# Minibinder edits against an Acidobacteriota PCRF domain-containing protein

The target is a PCRF domain-containing protein from an Acidobacteriota bacterium.

Target sequence: MATKTAPTLETVERLFDEIDEWYSRVHKIRQKLARLKRGSEAYLDVLPDLWVEADVLKRKVEVAADALNEFEEALPDGD

Starting binder: SEEVLRRIEEAAEAGDARRVLEILRENGLEEPVAELFRGAYAGLPRAQEFLSALLAGELSEELANSLEARRFMNAVVKYVRSNLEADRR

Backbone model:
């Protein structure tokens, strides 16, 4: 008596691919900040990029982890 | 939505931080954007002064044309654009 359909393996895999993509975005921004003088105008102009992309990444990880859990719960155990 | 992003980009191009805030409020985005700005610039009292004045409706002409106003509008555009991209994926 499920109230909704469990995600497919394909859906879970796509959600994790999105994590990889957003991690790459965050990583590139961290590399950029590492080359800038802390507190400089350029550094301060880039900081919101890190905050925004990290916040998006956090939410994507949450969605993917929930989808993975639902997928695994829907698997037959052979019982 | 794309419409919200376009409206914000237009207001930011015009340098109108009050209009940007108005659009954020209409769309329930004020709180997350204020949190972003406070966090990103936590060590900069002038940025916090700008945000406080903007939210209170007490933004002077000098603050409205400040570097902090530009940073605020840039942060909003980045926030809205990135969230739109994330939702559409």
């Amino acid at each position: 008596m499920a109230t909704k359909t469990a995600p497919t393996l394909e859906t879970v895999e796509r959600l994790f691919d999105e994590i990889d993509e957003w991690y790459s975005r965050v990583h590139k921004i961290r590399q950029k900040l590492a080359r800038l003088k802390r507190g400089s105008e350029a550094y301060l102009d880039v900081l919101p990029d890190l905050w925004v992309e990290a916040d998006v990444l956090k939410r994507k990880v949450e969605v993917a982890a929930d989808a993975l859990n639902e997928f695994e719960e829907a698997l037959p155990d052979g019982d | 939505s794309e419409e919200v992003l376009r409206r914000i980009e237009e207001a930011a191009e015009a340098g109108d931080a009050r209009r940007v805030l108005e659009i954020l409020r209409e769309n329930g985005l004020e709180e997350p954007v204020a949190e972003l700005f406070r966090g990103a610039y936590a060590g900069l009292p002038r940025a916090q002064e700008f945000l406080s004045a903007l939210l209170a409706g007490e933004l002077s002409e000098e603050l409205a044309n400040s570097l902090e106003a530009r940073r605020f509008m840039n942060a909003v555009v980045k926030y809205v654009r990135s969230n739109l991209e994330a939702d559409r994926r």

All structures and binding effects described here are computed predictions, not laboratory measurements.

## Helix 3 and the binder's C-terminal end

Step 1 examines A40->L, Y41->I and A86->I together, and the predicted result is a large loss relative to the starting design, the first incumbent. In helix 3 of the binder, A40 grazes target L47, P48 and W51, while Y41 lies against target L44 and P48. In helix 6, A86 meets target W22. The variant cannot be placed reliably on the target. Larger side chains may crowd the alanine sites, but no edit can be singled out.

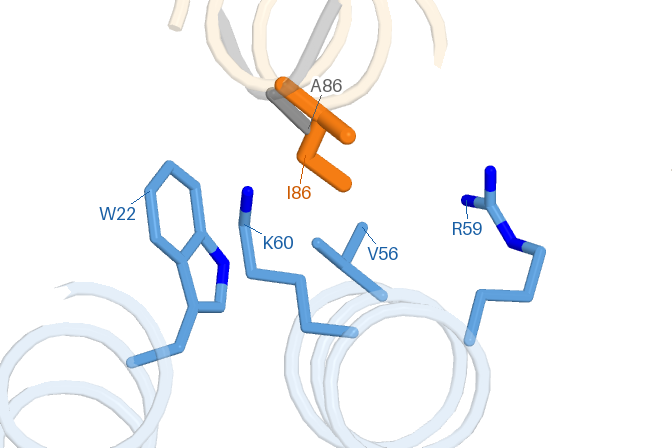
A86->I overlaid on the earlier pose near target W22, V56, R59 and K60, with the old side chain gray, the new one orange and target residues blue. These views use one predicted model apiece and draw its polar contacts as dashes; the description keeps to bonds found in a majority of the models.

Consider Y41->L alone, which is predicted to worsen binding sharply. Besides its nonpolar contacts, the binder's tyrosine forms a hydrogen bond to the backbone of target L44. Leucine, like isoleucine, has neither the ring nor the hydroxyl, and the binding mode becomes uncertain. Hydrophobic character alone appears insufficient here.

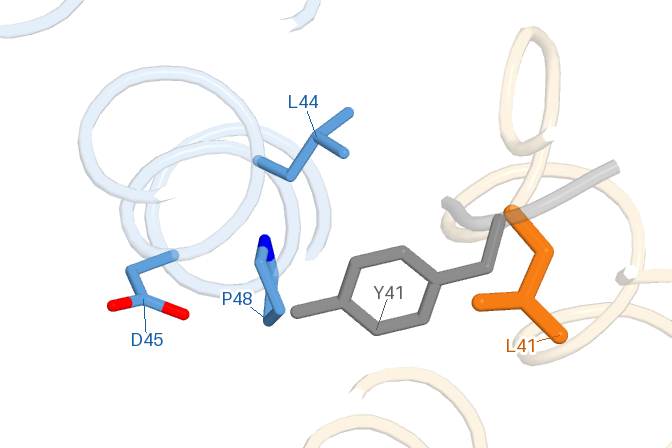
Y41->L near target L44, D45 and P48.

As a result of R71->G, E85->D and R89->D in step 3, predicted affinity decreases. In the incumbent, helix 6 residues R71 and E85 form salt bridges with target D45 and R25, respectively, and R89 in the terminal loop rests on target E18. No dependable pose emerges for the variant. Glycine removes a charge, D85 has less reach, and D89 brings an acid near an acid, so any of them could contribute.

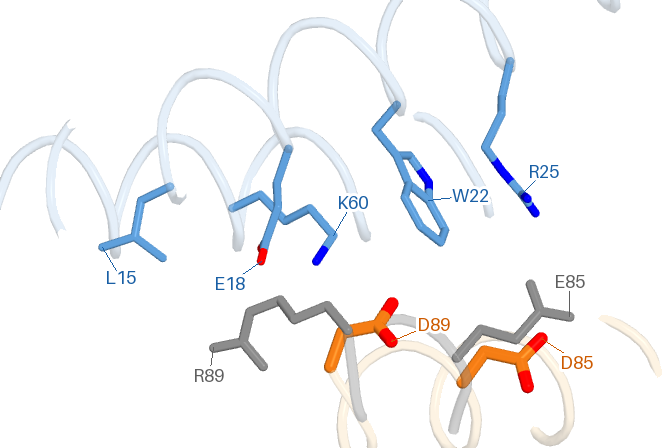
R89->D and E85->D near target E18, W22, R25 and K60.

Upon A40->S and R89->Q, the modelled complex forms more readily. S40 sits against target P48, which the alanine only brushes, and binder L36 also gains contact with that proline. Q89 keeps the contact with target E18, adds W22, and hydrogen-bonds to E21 and K60, plausibly because an amide can both donate and accept. The step does not separate the two edits, and both enter the new incumbent.

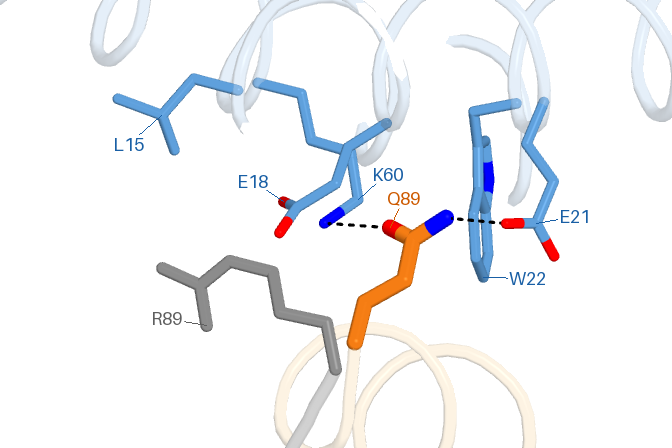
R89->Q near target E18, E21, W22 and K60.

## Helix 6 and neighboring contacts

Modelling suggests that, upon K78->Y in step 5, the binder gains affinity. The helix 6 lysine forms a salt bridge with target D49 and a hydrogen bond to the backbone of D45. Tyrosine gives these up, but spreads across target D49, V52 and E53 and hydrogen-bonds to E53. A broad ring with a polar tip seems to suit this partly acidic, partly nonpolar patch. Y78 is carried forward.

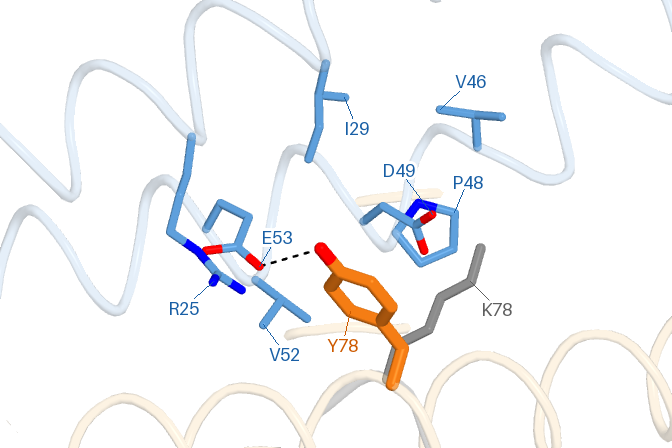
K78->Y near target D49, V52 and E53.

The variant with S40->A and E85->Q loses much of its predicted affinity. Binder S40 contacts target P48, and the neutral Q85 cannot reproduce the salt bridge between E85 and target R25. The new pose is unresolved. Since earlier designs accommodate A40, the missing charge is a reasonable suspect, though it is not tested alone.

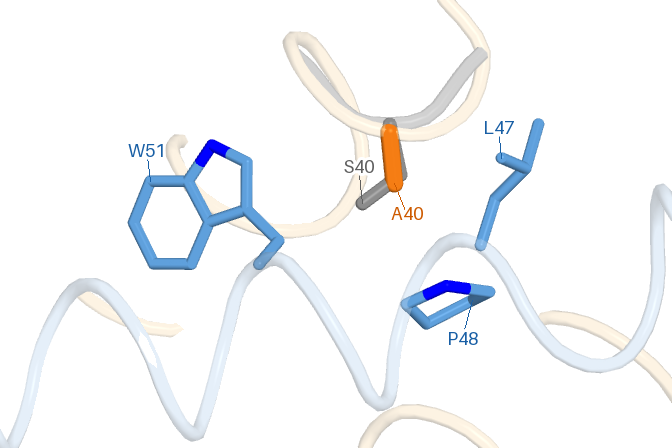
S40->A overlaid on the earlier pose near target L47, P48 and W51.

Step 7 tests S40->F with N83->Y, and the result is a large computed loss against the incumbent. Both edits replace small polar side chains with rings, one beside target P48 and the other where binder N83 hydrogen-bonds to target R59. The model finds no convincing arrangement, which could reflect crowding at either site.

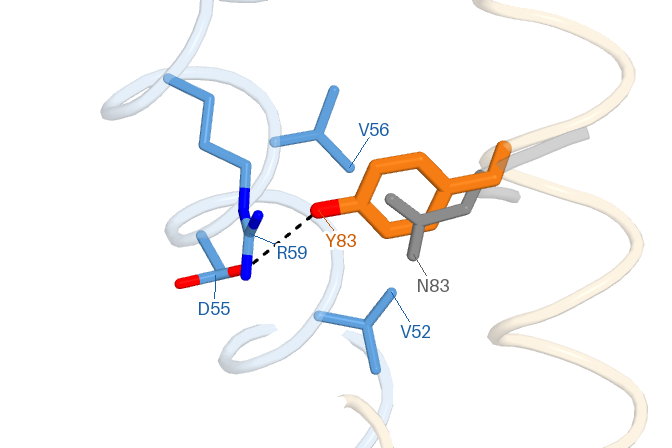
N83->Y near target V52, D55, V56 and R59.

Consider next the reversion Q89->R, which leaves predicted binding about the same. Arginine keeps the contact with target E18 but loses those with W22, E21 and K60. The glutamine's hydrogen bonds therefore seem to add little net benefit in this background, perhaps because the chain end is flexible. The incumbent retains Q89.

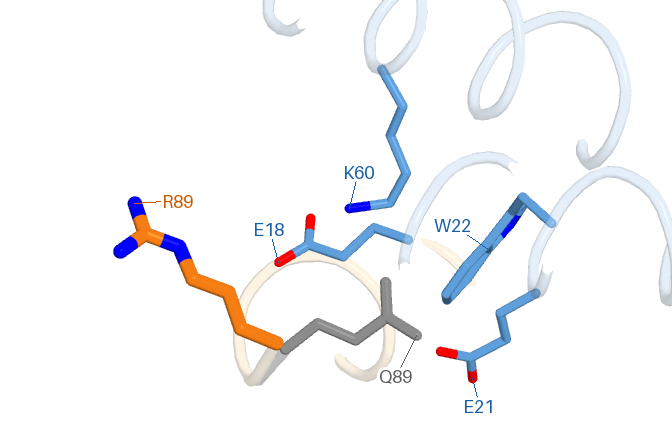
Q89->R near target E18, E21, W22 and K60.

As a result of Y78->L and S82->W in step 9, expected affinity falls steeply. Binder Y78 and S82, a helical turn apart, both hydrogen-bond to target E53. Leucine cannot do so and tryptophan needs far more room than serine. With no trustworthy pose, these possible causes remain entangled.

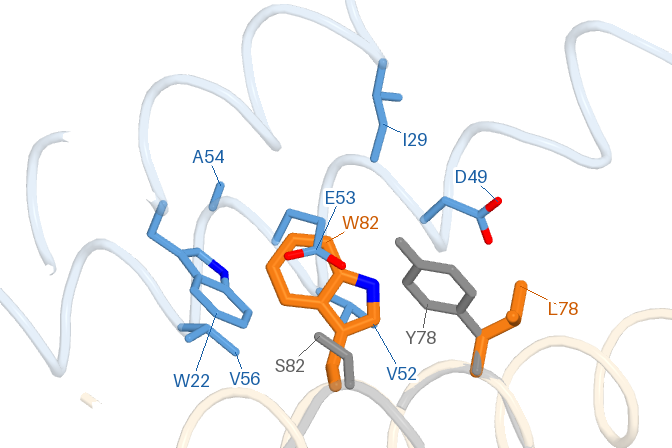
Y78->L and S82->W overlaid on the earlier pose near target D49, V52, E53 and V56.

## The nonpolar patch and its charged border

Upon L36->M, the complex is predicted to form much less readily. In binder helix 3, L36 covers target P48, W51 and V52. Methionine is also nonpolar but longer and more flexible, and in this background it yields no well-defined complex. The contacts do not explain so large an effect.

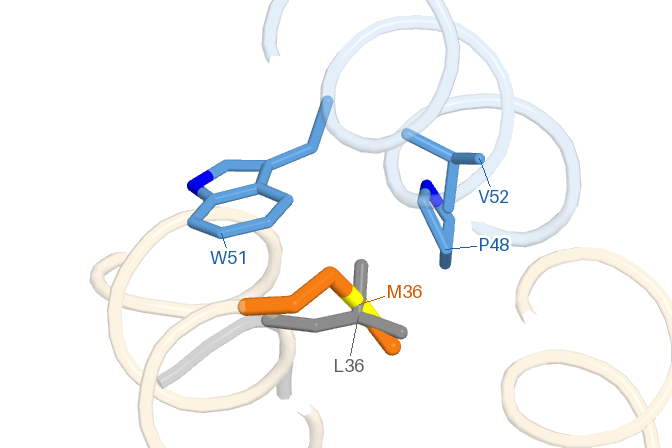
L36->M overlaid on the earlier pose near target P48, W51 and V52.

Modelling of step 11 suggests that, upon L36->F and Q89->L, the binder loses affinity by a wide margin. F36 touches the same target residues as leucine, while L89 keeps only W22 and makes no hydrogen bonds. Binder R71 also loses contact with target L44. Given the tolerance at position 89 in step 8, the ring may be shifting the interface, but its effect is not isolated.

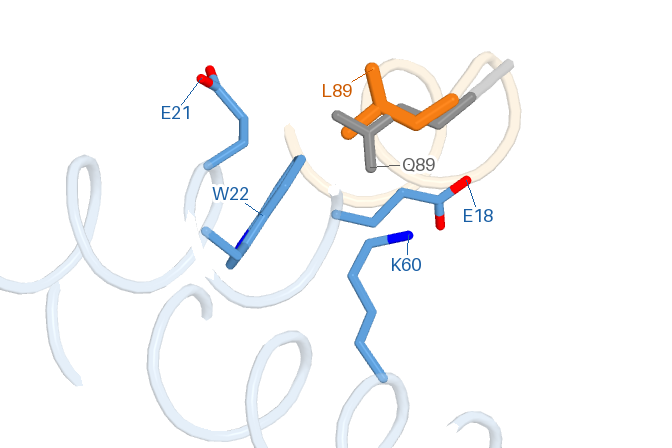
Q89->L near target E18, E21, W22 and K60.

The variant with R71->L and N83->R suffers a large drop in predicted affinity. Leucine could preserve the contact of binder R71 with target L44, but not its salt bridge with D45. R83 puts a positive charge where asparagine hydrogen-bonds to target R59. Either change could underlie the uncertain docking that follows.

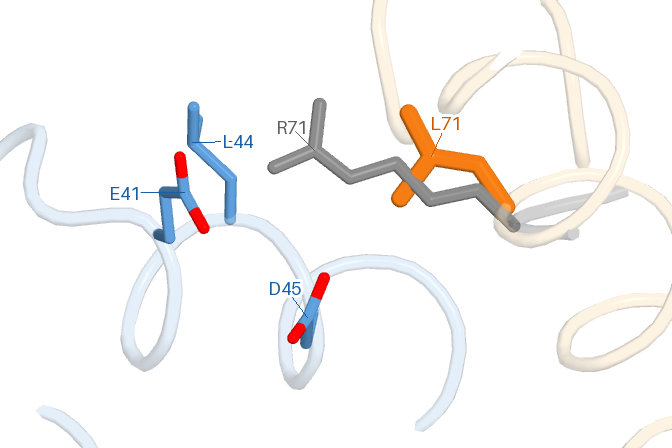
R71->L overlaid on the earlier pose near target E41, L44 and D45.

Step 13 examines Y78->F, and the prediction is a large loss relative to the incumbent. The binder keeps its ring and loses only the hydroxyl, yet no longer adopts a reliable pose. This implies that the hydrogen bond to target E53 matters, and that a wholly nonpolar group sits poorly between target D49 and E53.

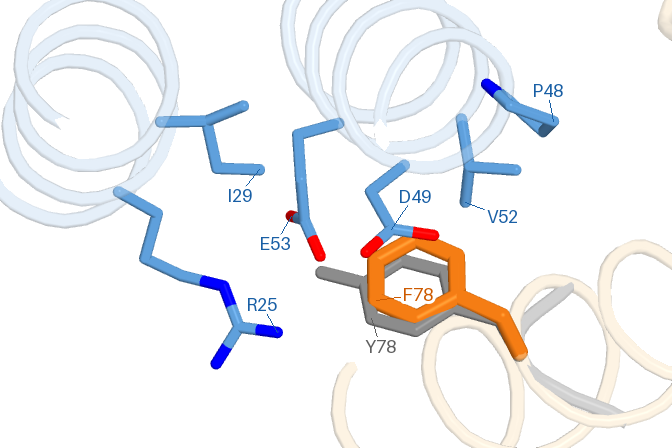
Y78->F overlaid on the earlier pose near target D49, V52 and E53.

Consider L36->V with N83->S, a pair that greatly weakens modelled binding. V36 still meets target W51 and V52 but no longer P48. S83 has no consistent partner, so the hydrogen bond to target R59 disappears. Both side chains are shorter, and the loss may stem from either.

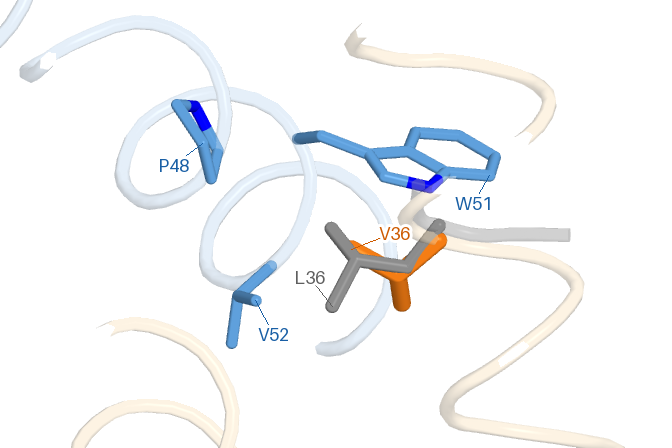
L36->V near target P48, W51 and V52.

As a result of R71->H in step 15, computed affinity decreases markedly, and the binder's placement becomes doubtful. Histidine is shorter than arginine and mostly uncharged at neutral pH, so it is unlikely to sustain the salt bridge with target D45 while lying along target L44. This single edit supports a need for a long, positive side chain, consistent with the glycine and leucine variants.

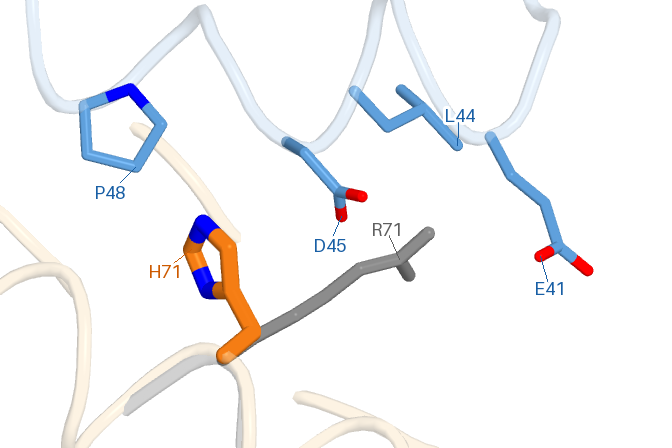
R71->H overlaid on the earlier pose near target E41, L44 and D45.

Upon L36->M, S40->A and L67->N together, the predicted complex forms more readily. M36 contacts target W51 and V52 but leaves P48, while A40 meets both P48 and W51. In helix 6, L67 has no stable partner, and its replacement N67 just grazes target E41. Binder R71 gains a salt bridge with E41, and binder R70 regains its starting one with target D45.

Because L36->M is strongly unfavorable alone, its effect evidently depends on the accompanying edits. A40 may complement it, or N67 may help the arginines settle, but no variant distinguishes these ideas. All three edits pass into the new incumbent.

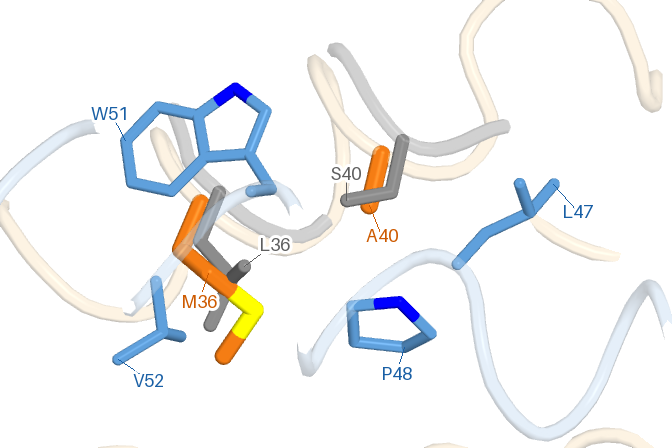
L36->M and S40->A near target L47, P48, W51 and V52.

Modelling suggests that, upon Y78->N in step 17, the binder loses much of its affinity. Asparagine hydrogen-bonds to target D49 but gives up the tyrosine's packing across D49, V52 and E53 and its hydrogen bond to E53. Read alongside the phenylalanine variant, this indicates that both ring and hydroxyl contribute. Y78 stays.

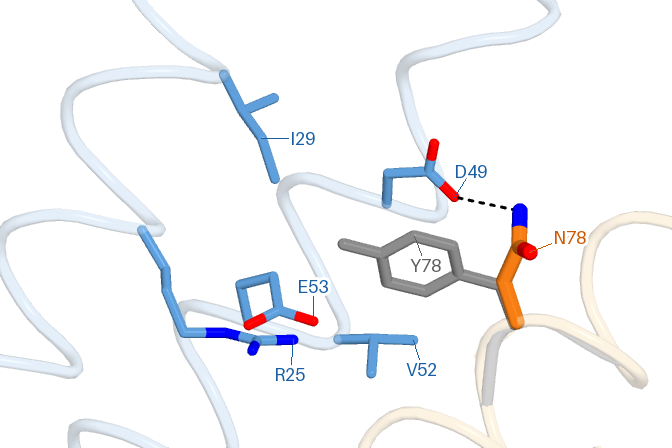
Y78->N near target D49, V52 and E53.

## The complete interface

The best design comes from step 16 and is predicted to bind far better than the start, with a confidently modelled interface. Its net edits are L36->M, L67->N, K78->Y and R89->Q, position 40 having returned to alanine.

Final binder: SEEVLRRIEEAAEAGDARRVLEILRENGLEEPVAEMFRGAYAGLPRAQEFLSALLAGELSEELANSNEARRFMNAVVYYVRSNLEADRQ

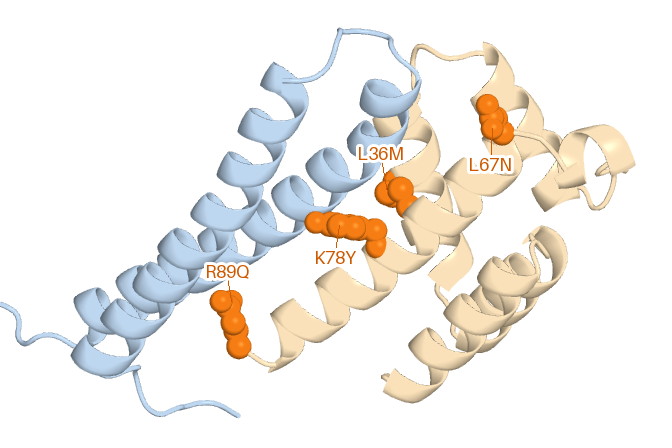
The whole final complex, with the target pale blue, the binder pale orange and side chains that differ from the start as orange spheres.

The predictions favor nonpolar coverage of target P48, W51 and V52, supplied by binder M36, A40, A75 and Y79. Position 36 accepts leucine or methionine depending on context, and position 40 appears to need a small residue. The clearest preferences, each backed by single edits, are for binder Y41 at the target L44 backbone, Y78 across target D49, V52 and E53, and R71 beside target E41 and D45.

The modelled interface also pairs binder R70 with target D45, S82 with E53, N83 with R59, E85 with R25 and A86 with W22, although none of these binder positions is edited alone. Position 89 tolerates glutamine or arginine. The predictions argue against replacing either key tyrosine with a purely nonpolar residue, shrinking Y78 to a small polar one or removing the charge of R71. More tentatively, they disfavor bulky side chains at binder positions 40, 82, 83 and 86.